Q: The target is a Rieske domain-containing protein from Alphaproteobacteria: MAIPEREEILVGDAAELVEGKFKIIKQGTLNIGVTRLRDGTIRAVRNRCPHKGAAICKGIIGGTWPPSAPGDLAYDREGEILVCPWHGFEYDLKTGDELYRKVPTRLRFYEVIERERKIYLLVARGAADTQDSDASAA

The starting minibinder is: GPLSPETREDVAPLVYHVAQLLRRLRHGKISREDIFLMIGLLLENIAALPGPGHPAIVELRRRAEDLRAEAERHFQ

Folding the sequences together gives this model.
């Protein structure tokens, strides 16, 4: 029998995930924020900003003002945008892409399973067991 | 003297960040808890910049302090 290439890490009860906040999972090399979007989607994000490595899950989840003509423009996408706490870079939590940049950076997502009202992360086998530093979250 | 390239790379996004937070505050798009957390981190980042007497950094800090004062008035 082949050994599975990935393993499941328990996050917690699905009911405990709150919109607009991250539950942080920090184990081995893993430093991951898990949240629920307004549409019910569960998103697991590496807690490291692609620019300078800020603990991006300490940022805010909100909306954004798309570039357009002045006036009404239109705060939009509440609950879908992650704002980096160090420099305010805005990321789309649905796609991972940085907004409003010519050459965008991208968030790293992890797969999530909801089973019997519990949430699990799918990670590479051994990722939770390494003894490497976890400096990215500080 | 001019700011180092590394410092310039940090200053410009911080100017944007102050303006973005002010916009969120004025439009009611950020909670009290979140705005003060972000202001705290912002001020720490500005204080860590090399060359604190440089006009660009002095102005950045002034804008960040104005943001804090406005947030305090907003949530009194």
């Amino acid at each position: 029998m082949a050994i599975p290439e990935r393993e499941e890490i328990l996050v917690g009860d699905a009911a405990e995930l709150v919109e607009g906040k991250f539950k942080i999972i920090k184990q081995g090399t893993l430093n991951i924020g898990v949240t629920r979007l307004r549409d019910g989607t569960i998103r697991a994000v590496r807690n490291r900003c692609p620019h300078k490595g800020a603990a991006i899950c300490k940022g805010i989840i909100g909306g954004t003002w798309p570039p357009s003509a002045p006036g009404d423009l239109a705060y939009d996408r509440e609950g879908e945008i992650l704002v980096c706490p160090w420099h305010g870079f805005e990321y789309d939590l649905k796609t991972g892409d940085e907004l409003y940049r010519k050459v965008p950076t991208r968030l790293r997502f992890y797969e999530v399973i909801e089973r019997e009202r519990k949430i699990y992360l799918l990670v590479a086998r051994g990722a939770a067991d390494t003894q490497d530093s976890d400096a990215s979250a500080a | 003297g001019p700011l180092s390239p590394e410092t310039r790379e940090d200053v410009a996004p911080l100017v944007y960040h102050v303006a973005q937070l002010l916009r969120r505050l004025r439009h009611g798009k950020i909670s009290r808890e979140d705005i003060f957390l972000m202001i705290g981190l912002l001020l720490e980042n500005i204080a860590a910049l090399p060359g604190p007497g440089h006009p660009a950094i002095v102005e950045l800090r002034r804008r960040a302090e104005d943001l804090r004062a406005e947030a305090e008035r907003h949530f009194q």

Nothing here is measured; all structures and effects on binding are a model's predictions.

Say we change the binder's tyrosine 16, which only grazes the target's Gly88, to proline. Is a gain, a loss or no real change in binding predicted?

A: A predicted gain, so this becomes the running best. Pro16 makes no lasting target contact, though the binder's Asp10 gains a backbone hydrogen bond with the target's His87. Any benefit seems indirect, perhaps from proline reshaping the first helix.

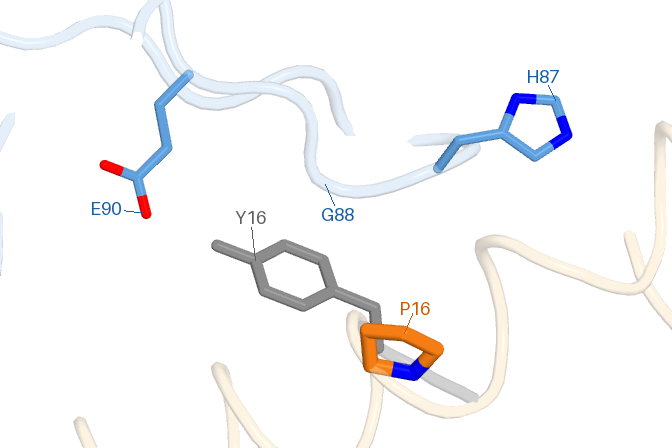
Tyrosine 16 to proline, with the old side chain in gray, the new one in orange, and the target's His87, Gly88 and Glu90 in blue. Each close-up shows one of several predicted models, with close polar atoms joined by dashes; only those that persist from model to model count as bonds in the text.

Q: The binder's Pro13 rests on the target's His87 and Phe89, its Arg23 on Trp65 and its Ile30 on Ile60. What does changing proline 13 to isoleucine, arginine 23 to leucine and isoleucine 30 to methionine do to binding?

A: It greatly weakens predicted binding, and the changes are dropped. Each position keeps its partners and Leu23 also reaches the target's Leu73, but the binder's Asp10 loses its backbone hydrogen bond. These contacts hardly explain so large a loss.

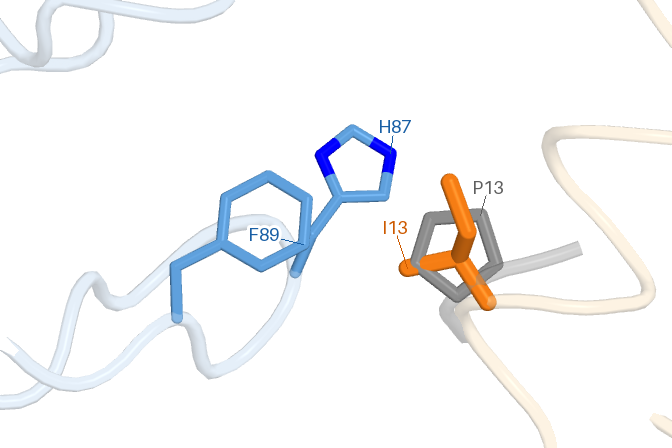
Proline 13 to isoleucine, beside the target's His87 and Phe89.

Q: From those same contacts, does changing proline 13 to threonine and isoleucine 30 to phenylalanine tighten or loosen the modelled complex?

A: It loosens the modelled complex considerably, so the running best stands. Thr13 still meets the target's His87 and Phe89, but the binder's Phe30 and Asp34 both leave the target's Ile60. The binder's Asp10 again loses its backbone bond, while its Leu37 picks up the target's Lys58. Phenylalanine may fit the loop poorly, or a beta-branched residue at 13 may strain the helix.

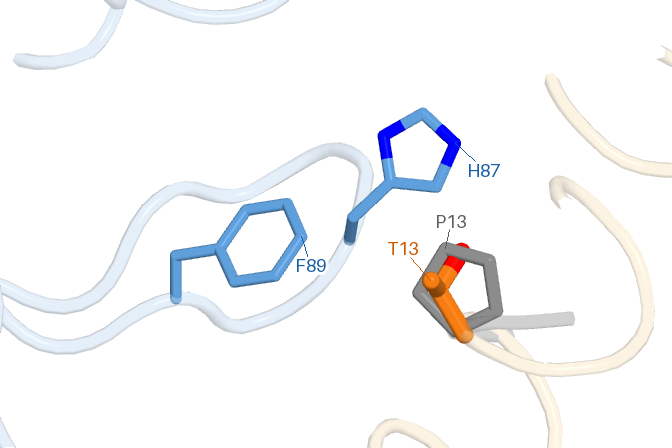
Proline 13 to threonine, beside the target's His87 and Phe89.

Q: The binder's Arg23 lies against the target's Trp65, and its Leu37, in the second helix, brushes the target's Lys58. Is arginine 23 to isoleucine with leucine 37 to phenylalanine an upgrade over the running best?

A: No, it's a predicted downgrade and is not kept. Ile23 retains Trp65 and Phe37 settles against Lys58, but the binder's Met38 loses the target's Gly59. Added bulk may shift the second helix, though neither change is tested alone.

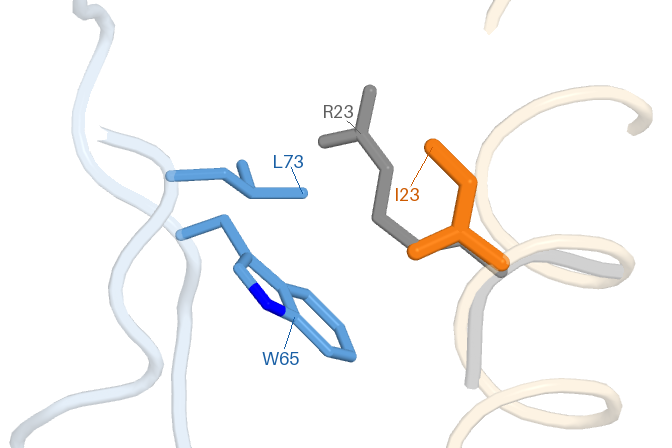
Arginine 23 to isoleucine, with the target's Trp65 and Leu73.

Q: The binder's Arg24 touches the target's Ile60 and Trp65, hydrogen-bonds to Gly63's backbone and forms a salt bridge with Glu90. The binder's Glu33 pairs with the target's Lys21, and Leu37 still brushes Lys58. True or false: arginine 24 to glutamate, glutamate 33 to aspartate and leucine 37 to tryptophan make a weaker binder.

A: True, it is predicted to be much weaker, and is discarded. The model cannot place it reliably, so its contacts are unknown. Reversing the charge facing Glu90 is a plausible cause, but the other changes may contribute.

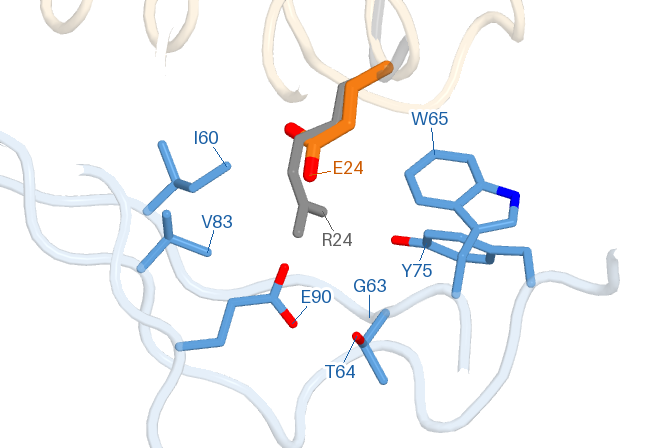
Arginine 24 to glutamate, overlaid on the earlier design's pose, with target residues including Ile60, Gly63, Trp65 and Glu90.

Q: The binder's Pro13 and Leu14 both lean on the target's His87, and Pro13 on Phe89 too. If we changed proline 13 to aspartate and leucine 14 to threonine, would binding suffer?

A: No, predicted binding actually improves, and both changes carry forward. Asp13 keeps that packing and hydrogen-bonds to the target's His51, while Thr14 only skims the target's Trp86 and His87. The binder's Asp10 trades its backbone bond for another hydrogen bond to His87, and its Leu41 meets the target's Lys58. These gains may outweigh the hydrogen bonds lost from the binder's Gln20 and Asn45 to the target's Glu90 and Trp86.

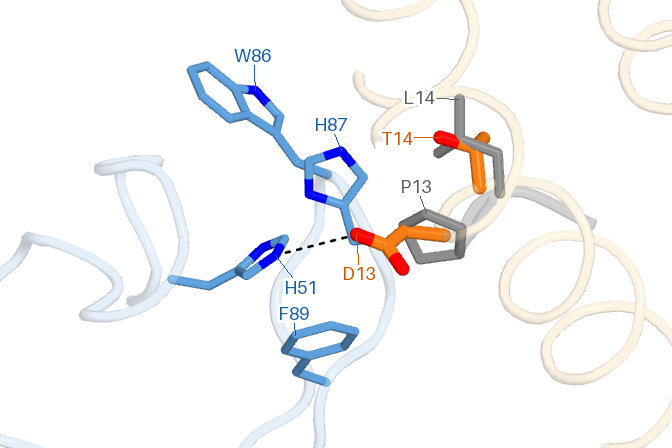
Proline 13 to aspartate and leucine 14 to threonine, with the target's His51, Trp86, His87 and Phe89.

Q: Say we change aspartate 10, now hydrogen-bonded to the target's His87, to tryptophan. Gain, loss or no real change?

A: A predicted loss, so Asp10 stays. Trp10 lies against His87 without the hydrogen bond. The binder's His17 and Gln20 gain bonds to the target's Gly88 backbone, but some packing on the target's Phe89, Trp65 and Lys58 disappears. Position 10 appears to need a small polar group more than bulk.

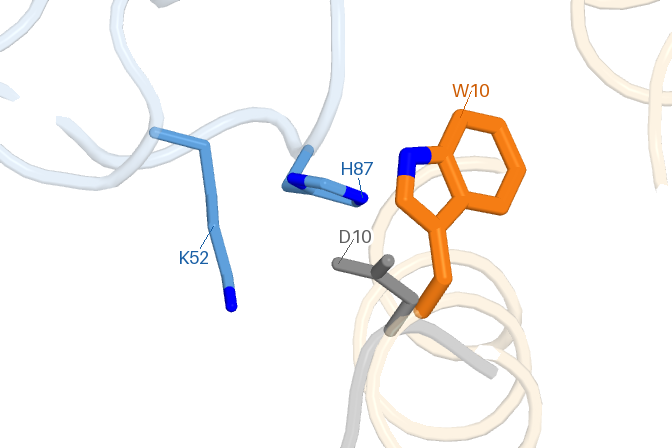
Aspartate 10 to tryptophan, with the target's Lys52 and His87.

Q: The binder's Thr14 skims the target's Trp86 and His87. Its His17 bonds to the target's Pro85 backbone and touches His87 and Gly88, and its Lys29 rests on the target's Trp65 and Tyr75. What do threonine 14 to methionine, histidine 17 to phenylalanine and lysine 29 to proline do to binding?

A: They strengthen predicted binding, giving a new running best. Met14 sits against Trp86, Phe17 spans Pro85 through Gly88, and Pro29 keeps only Tyr75. The binder's Met38 adds the target's Val83, while its Gln20 and His27 leave Trp65. Fuller nonpolar cover of the Trp86 loop may explain the gain, though no change is isolated.

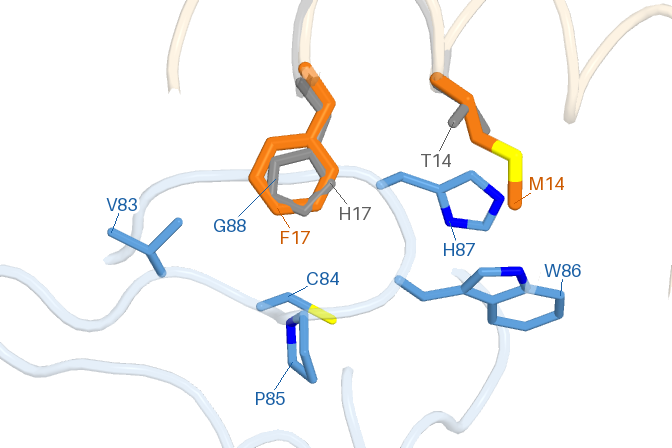
Histidine 17 to phenylalanine and threonine 14 to methionine, with the target's Val83 through Gly88.

Q: The binder's Asp13 contacts the target's His87 and Phe89, its Pro29 contacts Tyr75, and its Ala47 has no stable partner. Do aspartate 13 to asparagine, proline 29 to lysine and alanine 47 to aspartate tighten or loosen the modelled complex?

A: Neither; predicted binding is about the same, and the running best stays. Asn13 packs as before, suggesting charge is dispensable there, and Asp47 finds no partner. The binder's Lys29 and His27 regain the target's Trp65, while Met38 loses Val83.

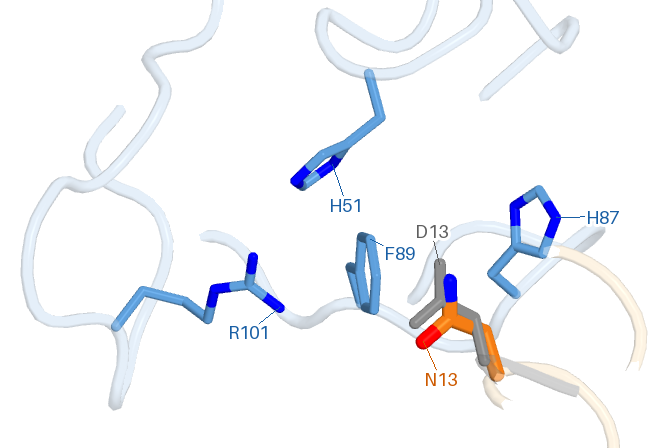
Aspartate 13 to asparagine, with the target's His51, His87, Phe89 and Arg101.

Q: In the second helix, the binder's Leu41 rests on the target's Pro85. Is leucine 41 to phenylalanine an upgrade?

A: No, it's predicted to be a sideways move, so leucine remains. Phe41 keeps Pro85 and adds the target's Lys58, but touching a flexible lysine probably offers little.

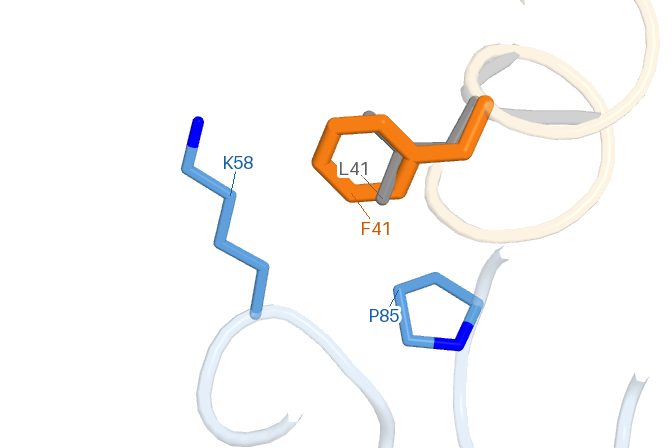
Leucine 41 to phenylalanine, with the target's Lys58 and Pro85.

Q: The binder's Glu6 grazes the target's Lys52, and its Phe17 covers the target's Pro85 through Gly88. True or false: glutamate 6 to arginine with phenylalanine 17 to serine weakens binding.

A: True, predicted binding weakens, and neither is kept. Arg6 remains marginal, while Ser17 reaches only the target's His87. Losing the ring's broad coverage is the likelier cause, despite a regained hydrogen bond from the binder's Asp13 to the target's His51.

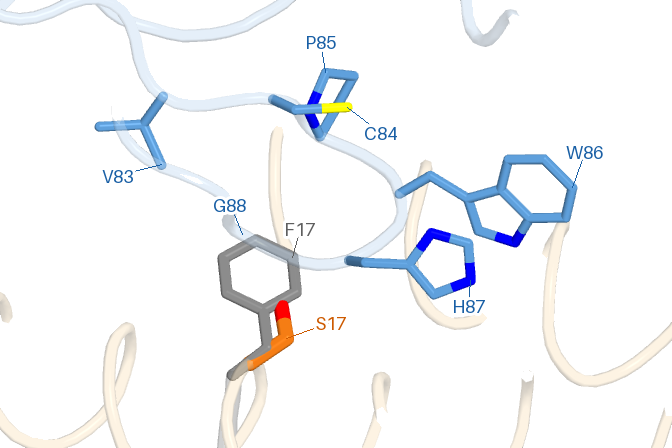
Phenylalanine 17 to serine, with the target's Val83 through Gly88.

Q: The binder's Asp10 now has a salt bridge to the target's Lys52 besides its hydrogen bond to His87. If we changed aspartate 10 to leucine, would binding suffer?

A: Yes, predicted binding suffers badly, so aspartate stays. Leu10 scarcely reaches either partner, although the binder's Met14 gains His87. As the only change, it points to the value of polar contacts here.

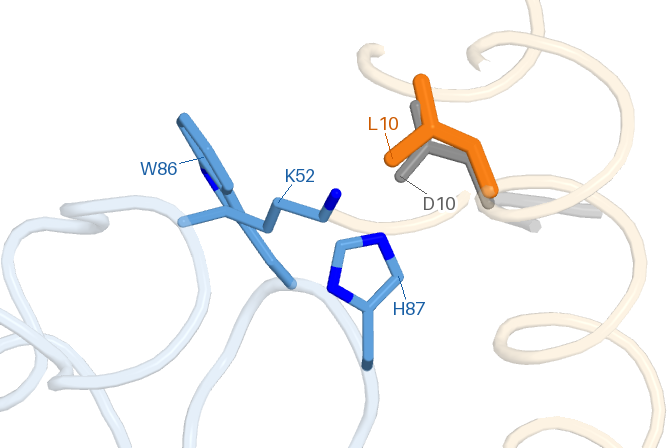
Aspartate 10 to leucine, with the target's Lys52, Trp86 and His87.

Q: The binder's Met14, Phe17 and Pro29 touch the target's Trp86, Pro85 through Gly88, and Tyr75 respectively. Say we change methionine 14 to alanine, phenylalanine 17 to leucine and proline 29 to isoleucine. Gain, loss or no real change?

A: A predicted loss, leaving the running best in place. Ala14 still touches Trp86 and Ile29 adds the target's Trp65, but Leu17 misses Pro85, and packing on the target's Phe89 and Val83 is lost elsewhere. Despite some new contacts, the smaller side chains may cover the loop less well.

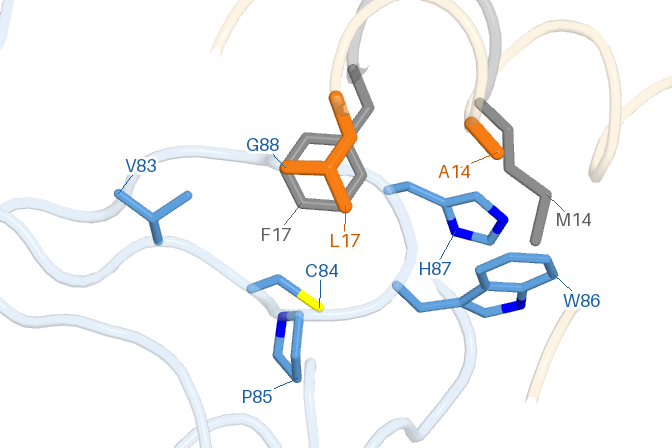
Phenylalanine 17 to leucine and methionine 14 to alanine, with the target's Val83 through Gly88.

Q: The binder's Glu6 just reaches the target's Lys52, and its Asp13 lies on the target's His87 and Phe89. Do glutamate 6 to glutamine and aspartate 13 to glutamate tighten or loosen the modelled complex?

A: Neither; modelled binding holds steady, and they are not adopted. Gln6 stays peripheral. Glu13 keeps the packing, hydrogen-bonds to the target's His51 and forms a salt bridge with Lys52. The cost of ordering and desolvating a longer side chain may cancel those gains.

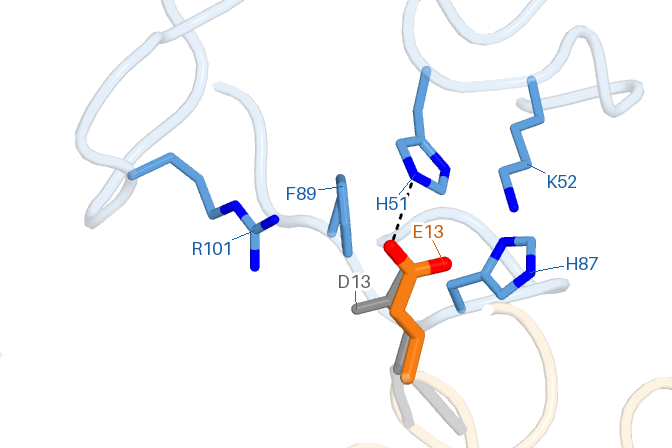
Aspartate 13 to glutamate, with the target's His51, Lys52, His87, Phe89 and Arg101.

Q: The binder's Asp10 engages the target's Lys52 and His87, while its Gly28 and Leu37 lightly touch the target's Trp65 and Lys58. True or false: aspartate 10 to serine, glycine 28 to serine and leucine 37 to aspartate weaken binding.

A: False; predicted binding barely shifts, and the running best stands. Ser10 loses the salt bridge but keeps the His87 hydrogen bond, Ser28 meets the target's Trp65 and Tyr75, and Asp37 has no lasting contact. Since leucine and tryptophan at 10 both lack that hydrogen bond, it may matter more than charge. A new salt bridge from the binder's Asp34 to the target's Lys21 could also compensate.

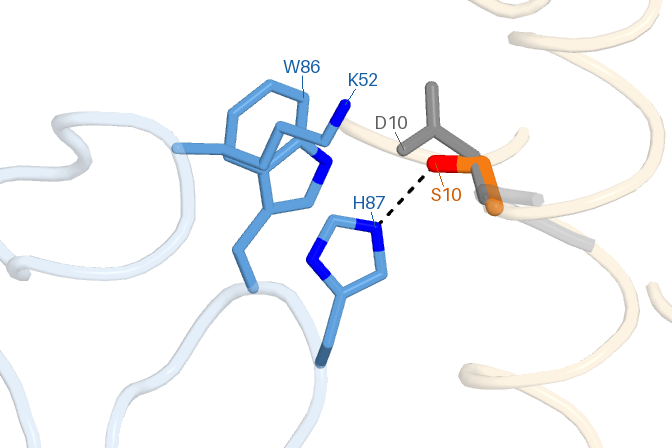
Aspartate 10 to serine, with the target's Lys52, Trp86 and His87.

Q: The binder's Pro29 touches the target's Tyr75, and its Met38 sits among the target's Gly59, Ile60, Val83 and Pro85. Is proline 29 to leucine with methionine 38 to phenylalanine an upgrade?

A: No, it's a large predicted downgrade and is dropped. Leu29 adds the target's Trp65, while Phe38 loses Val83. A rigid ring may fit this patch less well than flexible methionine, though the loop change could share the blame.

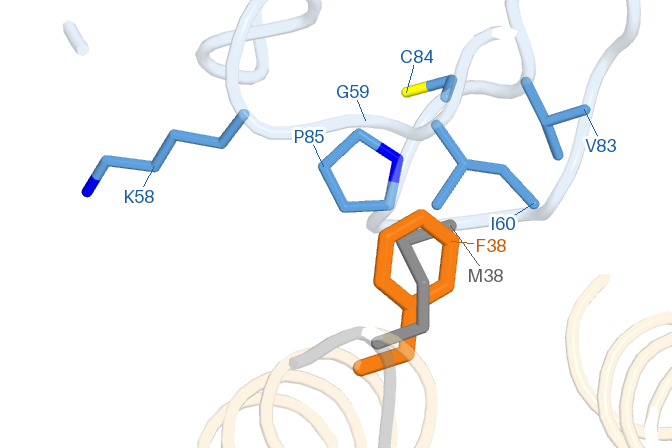
Methionine 38 to phenylalanine, with the target's Lys58 through Ile60 and Val83 through Pro85.

Q: Which design is best overall?

A: The one carrying tyrosine 16 to proline, proline 13 to aspartate, leucine 14 to methionine by way of threonine, histidine 17 to phenylalanine and lysine 29 to proline. It is predicted to bind far better than the start, with a confidently modelled interface.

Its sequence is: GPLSPETREDVADMVPFVAQLLRRLRHGPISREDIFLMIGLLLENIAALPGPGHPAIVELRRRAEDLRAEAERHFQ

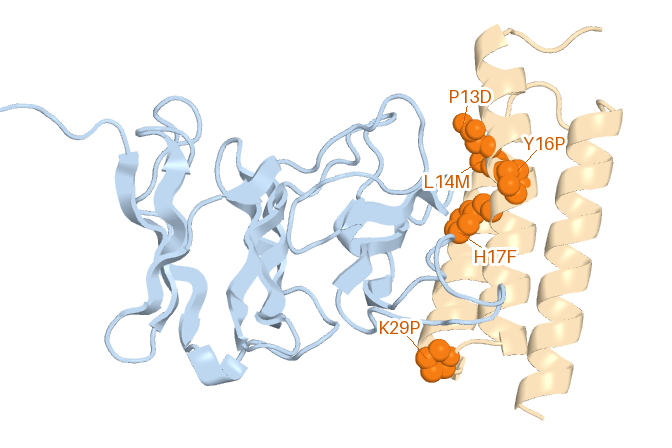
The whole final complex, with the target in pale blue, the binder in pale orange and side chains that differ from the start as orange spheres.

Q: What does this target want from a binder?

A: The predictions favor a first helix that covers the target's Pro85 through Phe89. On the binder, that means a small hydrogen-bonding residue at 10, aspartate, asparagine or glutamate at 13, and methionine at 14 together with phenylalanine at 17. They also favor keeping the binder's Arg24 against the target's Gly63, Trp65 and Glu90, and its flexible Met38 against the target's Ile60, Val83 and Pro85. Binder position 29 accepts proline or lysine, and 41 leucine or phenylalanine.

The clearest thing to avoid is a large hydrophobic residue at binder position 10. Designs with several changes also argue, less directly, against isoleucine or threonine at 13, serine or leucine at 17, an acid at 24, replacing Ile30, and an aromatic ring at 37 or 38. Extra contacts alone often leave predicted binding no better.